# Mutating a minibinder against an ArsR/SmtB transcription factor

The target is an ArsR/SmtB family transcription factor from Nocardiopsis.

Target sequence: MSENDFFAALSHPHRRLIIRTLGISRGMPASRLADAVGVSRPGLSSHLKVLKSSRIVHGERRGKSIVYRLDSDTLHTHIADMLEFLNIGAIDHLFAGSSAKRAS

Starting binder: MSSLSREEFRELMEIYSELLRKKRELEREEGANRELVEFIEIVLDLIIALLLIEYRRGEFGPDGKDDREFARIIERRFEDLIEYFERIRRRR

Co-folded model of the target and the binder:
Amino acid sequence: MSENDFFAALSHPHRRLIIRTLGISRGMPASRLADAVGVSRPGLSSHLKVLKSSRIVHGERRGKSIVYRLDSDTLHTHIADMLEFLNIGAIDHLFAGSSAKRAS
Amino acid sequence: MSSLSREEFRELMEIYSELLRKKRELEREEGANRELVEFIEIVLDLIIALLLIEYRRGEFGPDGKDDREFARIIERRFEDLIEYFERIRRRR
């Protein structure tokens, strides 16, 4: 269930572009993010609601604006879960080490 | 909140490279599984984002070979994303 919900949240091209943009930019106010992604401010707000409910993104107040950033703990957790789903353990020397280091 | 060790950082870079190679193999196969390719693309994006966050924390200095390998990965990924952003800007 959460795997399908997470995958569905990230299947939208604009939401993936938001993630890539925030990864490169160290965080970004909503107005700049809407411009970078090429969507209206209401459209961005809808996408951010989905990403915030998935805890992939959070907002931090900076003066009168909110700066959006990726959540590194959530990214780490989802990466580990998705690698397990891909059955990466069959690539013994790389993913066996990664599985042993996951703290859950 | 956890931070990556240098060993974990290196392991994620290796995983990134292997996944990218696997994605390219899948794209060349007749009848490629587009859902699996998209899933891998998502994982690649998440890995690079996490590596960037951890690198910026200043835990990885400029004098290691891991740092140079990471810089090359970012440079190639950044070039691709620049062209993608330019296409998106032209639509506005």

All structures and binding effects described here are computed predictions, not measurements.

## 1. L46→A + E54→D + R56→N

The starting binder is the first reference. In its helix 2, L46 packs against target F6, L10, I19 and I79, E54 grazes target S72, and R56 hydrogen-bonds to the target backbone at G23 and I24.

Predicted binding is essentially unchanged, so the reference stays. A46 reaches only target I79, D54 has no steady contact, and N56 keeps the backbone bonds. New packing elsewhere, such as binder A49 on target I19, may offset the smaller side chain.

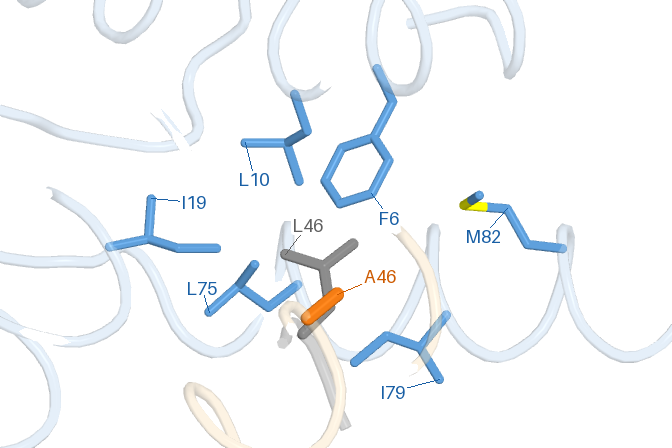
L46→A near target F6, L10, I19 and I79, with the old side chain gray, the new one orange and target residues blue. Here and below, any dashes link polar atoms that lie close in one sampled model; the text counts only contacts that most of the models share.

## 2. L19→F + F39→Y + L81→N

Binder L19 touches target I88, F39 sits among target F7, M82, F85 and L86, and L81 lies against target R20 and I24.

Predicted binding is reduced, and the variant is dropped. F19 adds target L83 and L86, Y39 keeps its neighbours, and N81 hydrogen-bonds to target R20 but leaves I24. Placing polar groups on hydrophobic surface may be the cost, though no mutation is isolated.

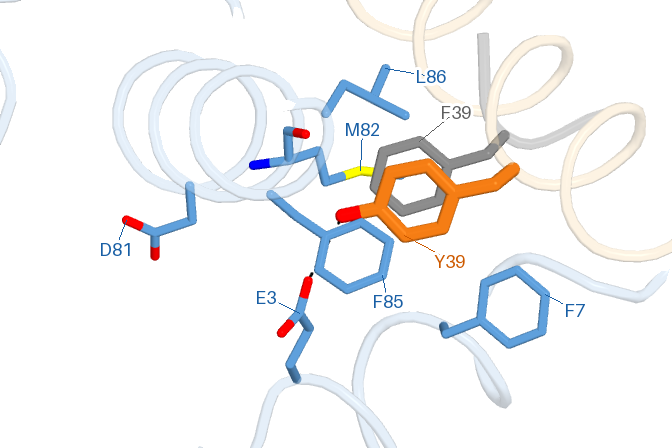
F39→Y beside target F7, M82, F85 and L86.

## 3. R56→N

Binder R56 now changes alone. Besides bonding to the target backbone, it packs against target I24 and the similarly charged R26.

Predicted binding stays about the same, and arginine is retained. N56 still hydrogen-bonds to target G23 and I24, suggesting that a shorter polar side chain can do the job in this pose.

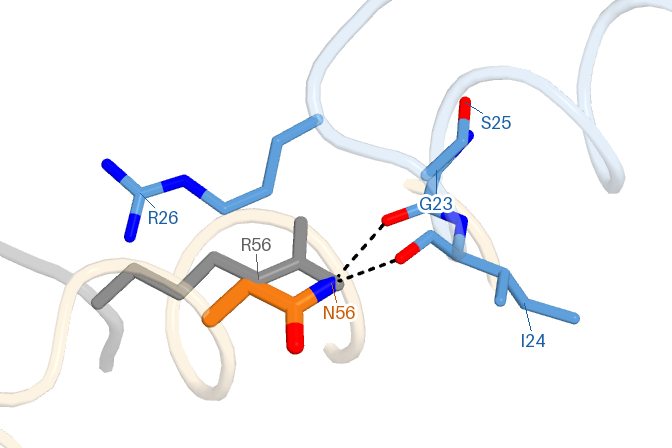
R56→N beside target G23, I24, S25 and R26.

## 4. I53→N

In binder helix 2, I53 rests against target L70 and S72.

With asparagine here, predicted binding is improved, and this variant becomes the reference. The pose shifts: N53 keeps target L70, hydrogen-bonds to target S72, and uses its backbone to bond to target G23 and R26. Binder E54 also bonds to S72, while binder R56 loses its bonds to G23 and I24. A small amide probably suits this partly polar site better than a branched hydrocarbon.

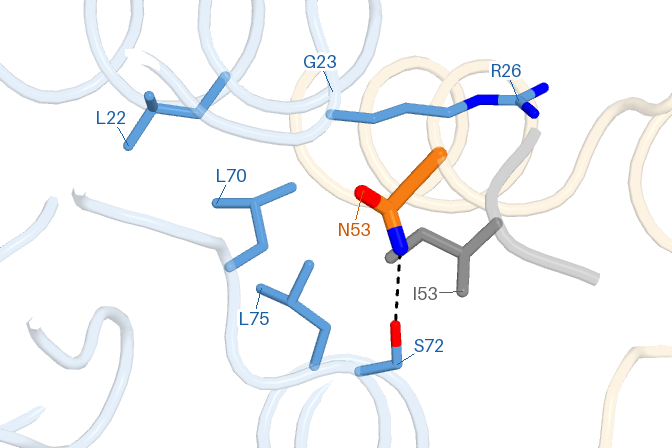
I53→N among target G23, R26, L70 and S72.

## 5. K22→R + I40→T

K22, in binder helix 1, has no steady partner, while I40 in helix 2 packs against target L86.

The pair reduces predicted binding and is discarded. R22 reaches target I88 and the L86 backbone, but T40 only brushes L86. The lost hydrophobic packing may outweigh the new hydrogen bond.

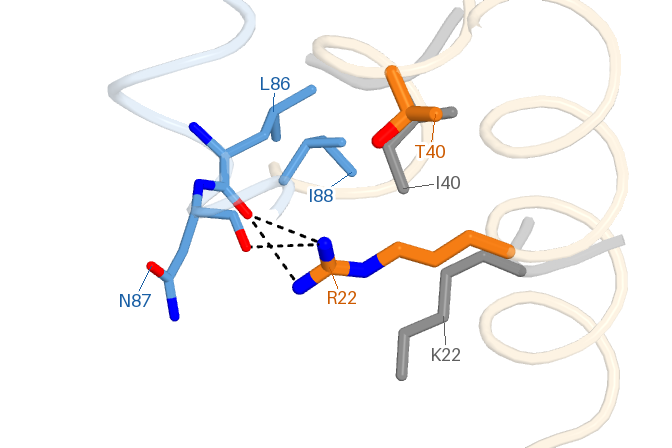
K22→R + I40→T near target L86, N87 and I88.

## 6. M1→Q + N53→D + F78→W

Binder M1 touches target D73, N53 bonds to target G23, R26 and S72, and F78 leans on target R20.

Predicted binding is reduced, so the reference stands. In a shifted pose, Q1 and W78 lack steady contacts, D53 loses the bond to target R26, and binder E54 releases target S72. A negative charge beside E54 may be unfavorable, but any of the mutations could contribute.

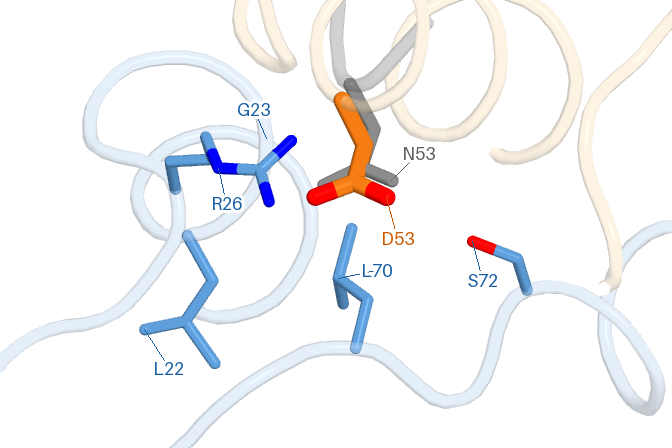
N53→D among target G23, R26, L70 and S72.

## 7. I82→Y

I82, in binder helix 3, makes only glancing contact with target I24.

There is no appreciable change in predicted binding, and tyrosine is not kept. Y82 finds no lasting partner, which suggests a position peripheral to the interface.

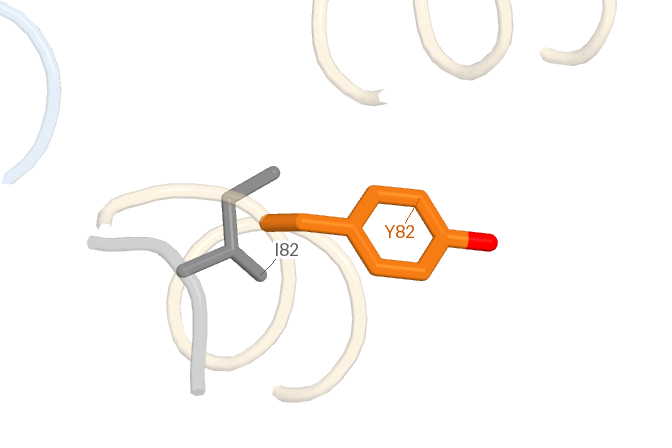
I82→Y with the old binder laid onto the new pose and no target residue close enough to draw.

## 8. K22→R + V43→T

Binder K22 has no steady contact, and V43 in helix 2 packs against target M82.

Predicted binding is about level, leaving the reference in place. R22 stays unengaged, and T43 touches target M82 and L86, probably tolerated because threonine resembles valine in shape. The apparent harmlessness of K22→R points toward I40→T as the problem in variant 5.

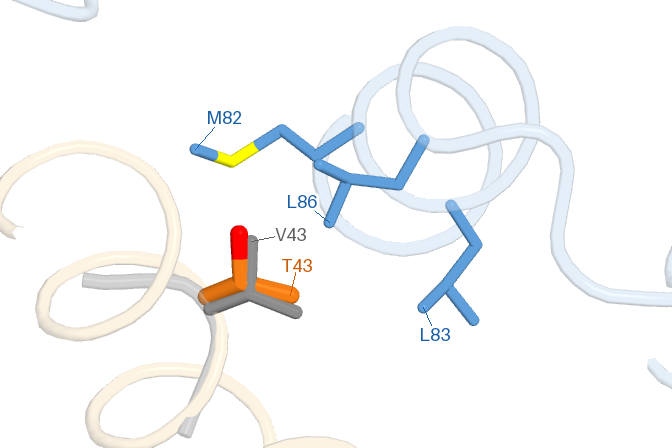
V43→T beside target M82, L83 and L86.

## 9. M1→S + R57→N + L81→R

Binder M1 touches target D73, R57 in helix 2 has no steady partner, and L81 in helix 3 now lies against target L17.

Predicted binding is improved, and all three mutations enter the reference. N57 hydrogen-bonds to the backbone of target S25, while S1 and R81 make no lasting contact. The new bond is a plausible cause, although its effect is not separated from the others.

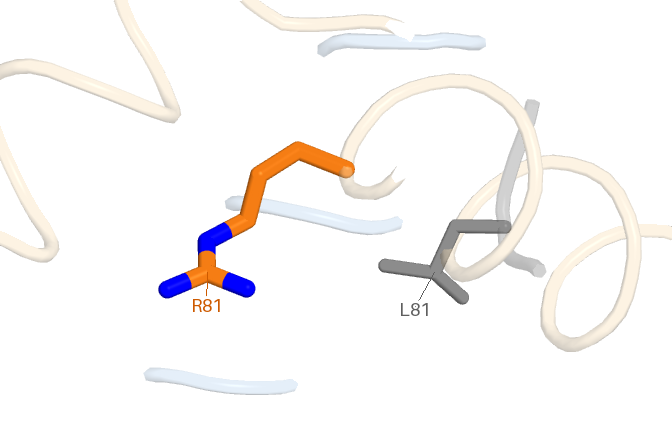
L81→R with the old binder laid onto the new pose and no target residue near enough to show.

## 10. L12→F + R56→T

L12, in binder helix 1, touches target L94. Binder R56 lies along target I24, S25 and R26 and once again bonds to the I24 backbone.

This variant has reduced predicted binding and is set aside. The pose shifts, F12 meets target H76 and I79 instead, and T56 lacks the bond to I24. Either the added bulk or the missing bond could be responsible.

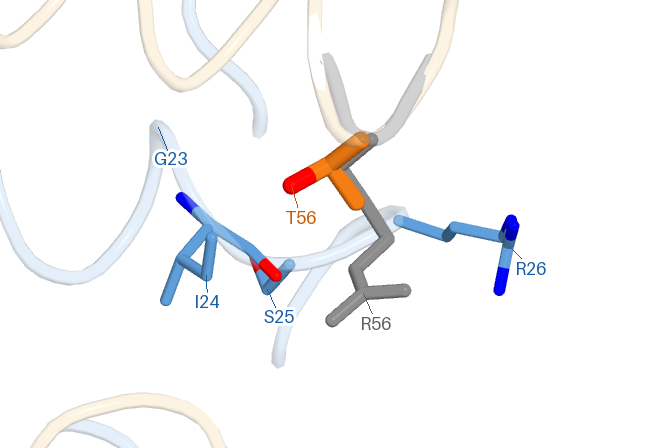
R56→T beside target G23, I24, S25 and R26.

## 11. S2→G + L4→F + L52→I

In the binder's opening loop, S2 hydrogen-bonds to target D73 and L4 touches target H76. In helix 2, L52 covers target G23 and I24.

Predicted binding is sharply reduced, and nothing is kept. F4 retains its contact, but G2 loses the bond and I52 hardly reaches target G23. Glycine may loosen the loop, and isoleucine, which branches nearer the backbone, may fit less well than leucine.

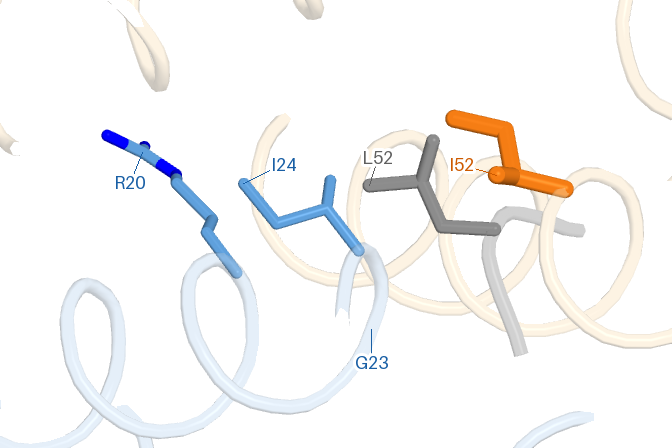
L52→I near target R20, G23 and I24.

## 12. L36→D + I42→Y

Both positions lie in binder helix 2. L36 skims target L86, while I42 nestles among target F7, L10, S11, R16 and M82.

The reference stays, as predicted binding is greatly reduced. D36 has no steady contact, and Y42 loses target F7 and M82. Tyrosine is probably too large for this pocket, though aspartate may also destabilize the helix.

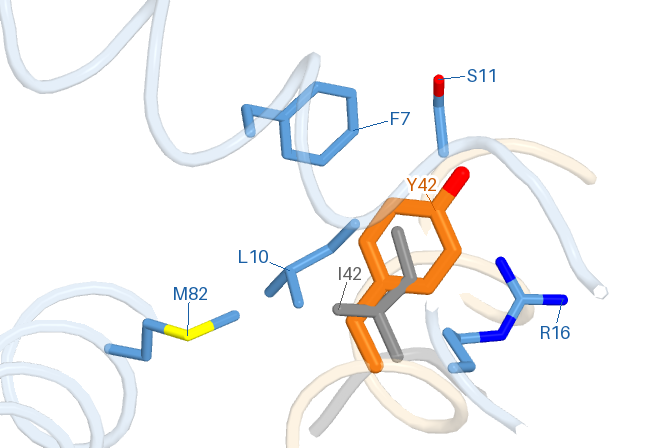
I42→Y among target F7, L10, S11, R16 and M82.

## 13. E11→R + E14→D

In binder helix 1, E11 hydrogen-bonds to target H93 and touches L94, while E14 has no steady partner.

Predicted binding is improved, making this the new reference. R11 keeps target L94 but lacks the hydrogen bond, and D14 remains unengaged. The contacts do not explain the gain.

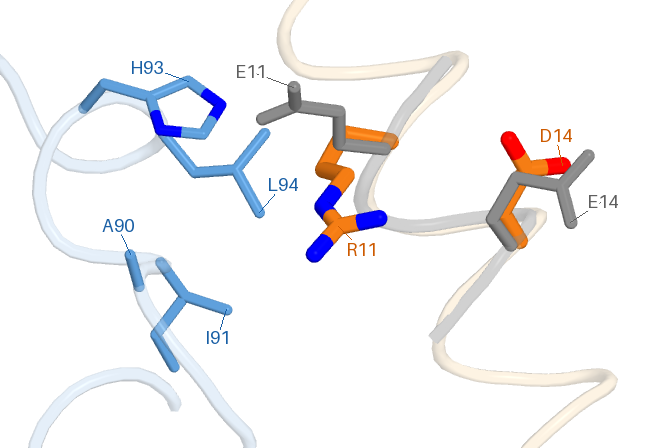
E11→R + E14→D near target A90, I91, H93 and L94.

## 14. S17→A + V43→T + R56→V

Binder S17 makes no steady contact, V43 touches target M82, and R56 bonds to the backbone of target I24.

Together the mutations reduce predicted binding, so they are dropped. A17 and T43 behave like the old residues, but V56 cannot form a side-chain hydrogen bond. Since V43→T appears tolerated in variant 8, position 56 is the likeliest cause.

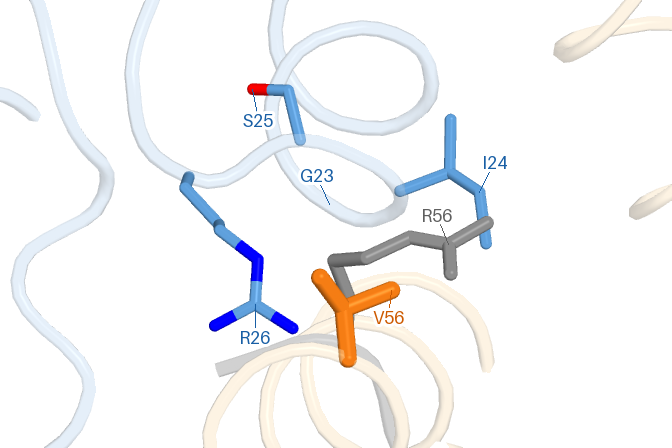
R56→V beside target G23, I24, S25 and R26.

## 15. D45→N

D45, in binder helix 2, forms salt bridges with target R16 and R20.

Predicted binding is strongly reduced, and aspartate stays. N45 manages a hydrogen bond to target R20 but no salt bridge, and binder I42 and A49 lose some packing. Because the side chains are nearly the same size, the negative charge is very likely what matters.

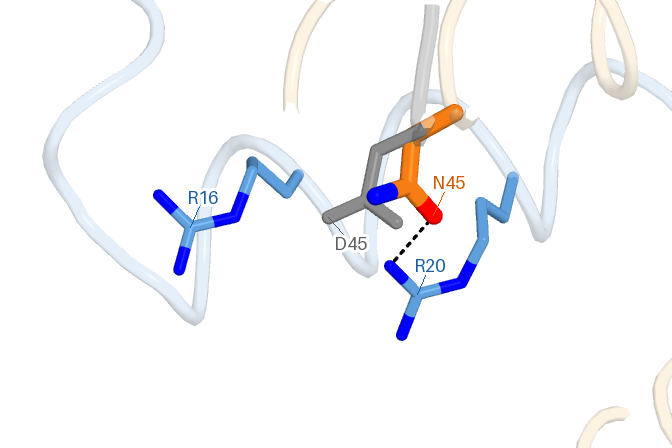
D45→N beside target R16 and R20.

## 16. L46→Y + L52→Q

Binder L46 packs against target F6, L10 and I79, and L52 against target R20, G23 and I24.

The result is reduced predicted binding, and neither mutation is kept. The pose shifts, with Y46 meeting target L70, L75, H76 and I79 and bonding to H76. Q52 disengages, and binder F39 loses target F85 and L86. The large ring may displace the helix while glutamine gives up hydrophobic packing.

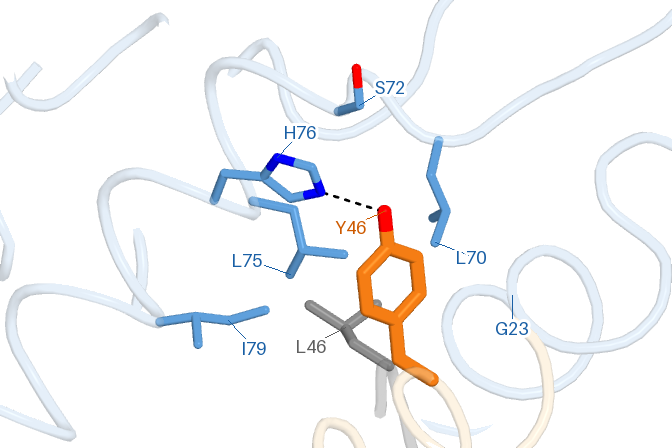
L46→Y near target L70, L75, H76 and I79, with the old binder laid onto the new pose.

## 17. L52→N

Binder L52, lying across target R20, G23 and I24, now changes alone.

Predicted binding is reduced, so leucine remains. N52 still touches target G23 and I24 but not R20. Binder N53 and E54 regain bonds to target S72, evidently without compensating. Alongside variants 11 and 16, this suggests that both leucine's shape and its hydrophobicity count.

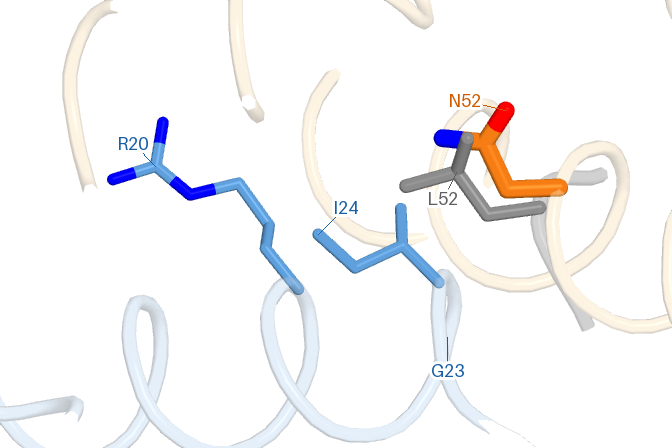
L52→N near target R20, G23 and I24.

## 18. R56→V

This variant isolates a mutation from variant 14. Binder R56 touches target I24 and R26 and bonds to the I24 backbone.

Valine alone reduces predicted binding and is rejected. V56 preserves the packing but not that bond, and binder A49 and L52 lose target R20. A hydrogen-bond donor seems useful in this pose, consistent with the earlier tolerance of asparagine.

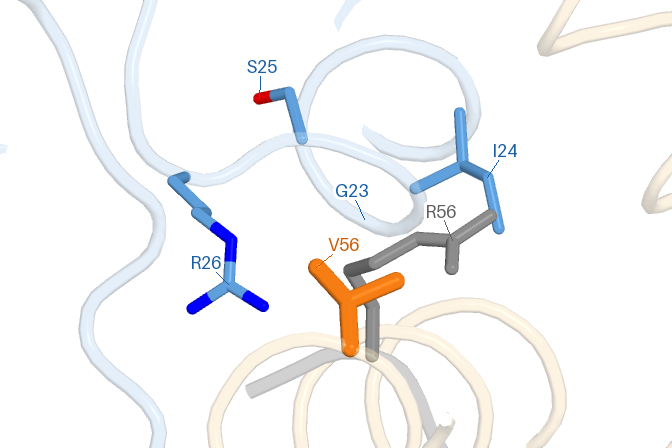
R56→V next to target G23, I24, S25 and R26.

## 19. R56→Y + R89→E

Binder R56 bonds to the target I24 backbone. R89, in helix 3, packs against target I24, S25 and M28, and its backbone bonds to target R32, which carries the same charge.

Predicted binding is heavily reduced, and the reference holds. Y56 lacks the bond to I24, and E89 has no steady contact despite a charge that could complement R32. Both losses probably contribute, though R89→E is not tested alone.

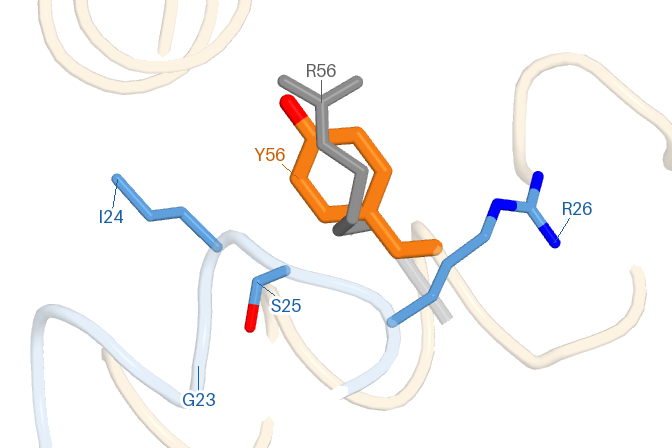
R56→Y beside target G23, I24, S25 and R26.

## The final design and what the target wants

Variant 13 is the best design overall, with predicted binding greatly improved over the start. It carries M1→S + E11→R + E14→D + I53→N + R57→N + L81→R.

Final binder: SSSLSREEFRRLMDIYSELLRKKRELEREEGANRELVEFIEIVLDLIIALLLNEYRNGEFGPDGKDDREFARIIERRFEDRIEYFERIRRRR

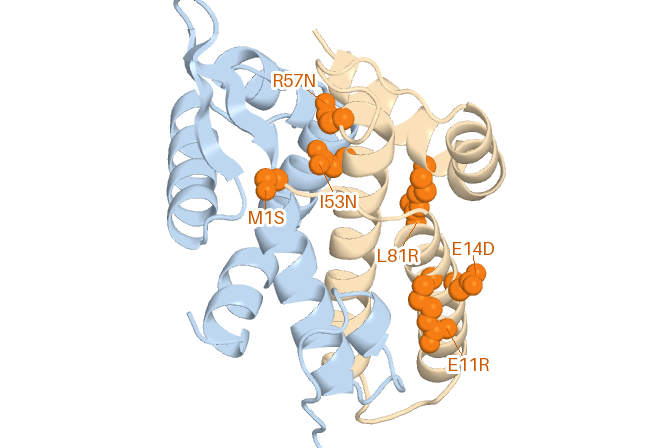
The final complex, with the target pale blue, the binder pale orange and side chains that differ from the start as orange spheres.

The predictions favor an interface built on binder helix 2. Hydrophobic F39, I40, I42, L46 and L50 cover the target surface around F7, L10, I79, M82 and L86. A negative charge at binder position 45 pairs with target R16 and R20, and leucine at 52 fits over target R20, G23 and I24.

Further along the helix, they favor polar side chains: asparagine at 53, although its hydrogen bonds do not persist in the final model, and donors at 56 and possibly 57 for the target backbone at I24 and S25. Binder S2 and R89 appear worth keeping, on evidence from combined mutations only.

The predictions argue against neutralizing binder D45, replacing L52 or putting valine at 56. Less certainly, they disfavor tyrosine at 42 or 46, threonine at 40 and aspartate at 53. They show no benefit from removing binder arginines merely because target arginines lie nearby.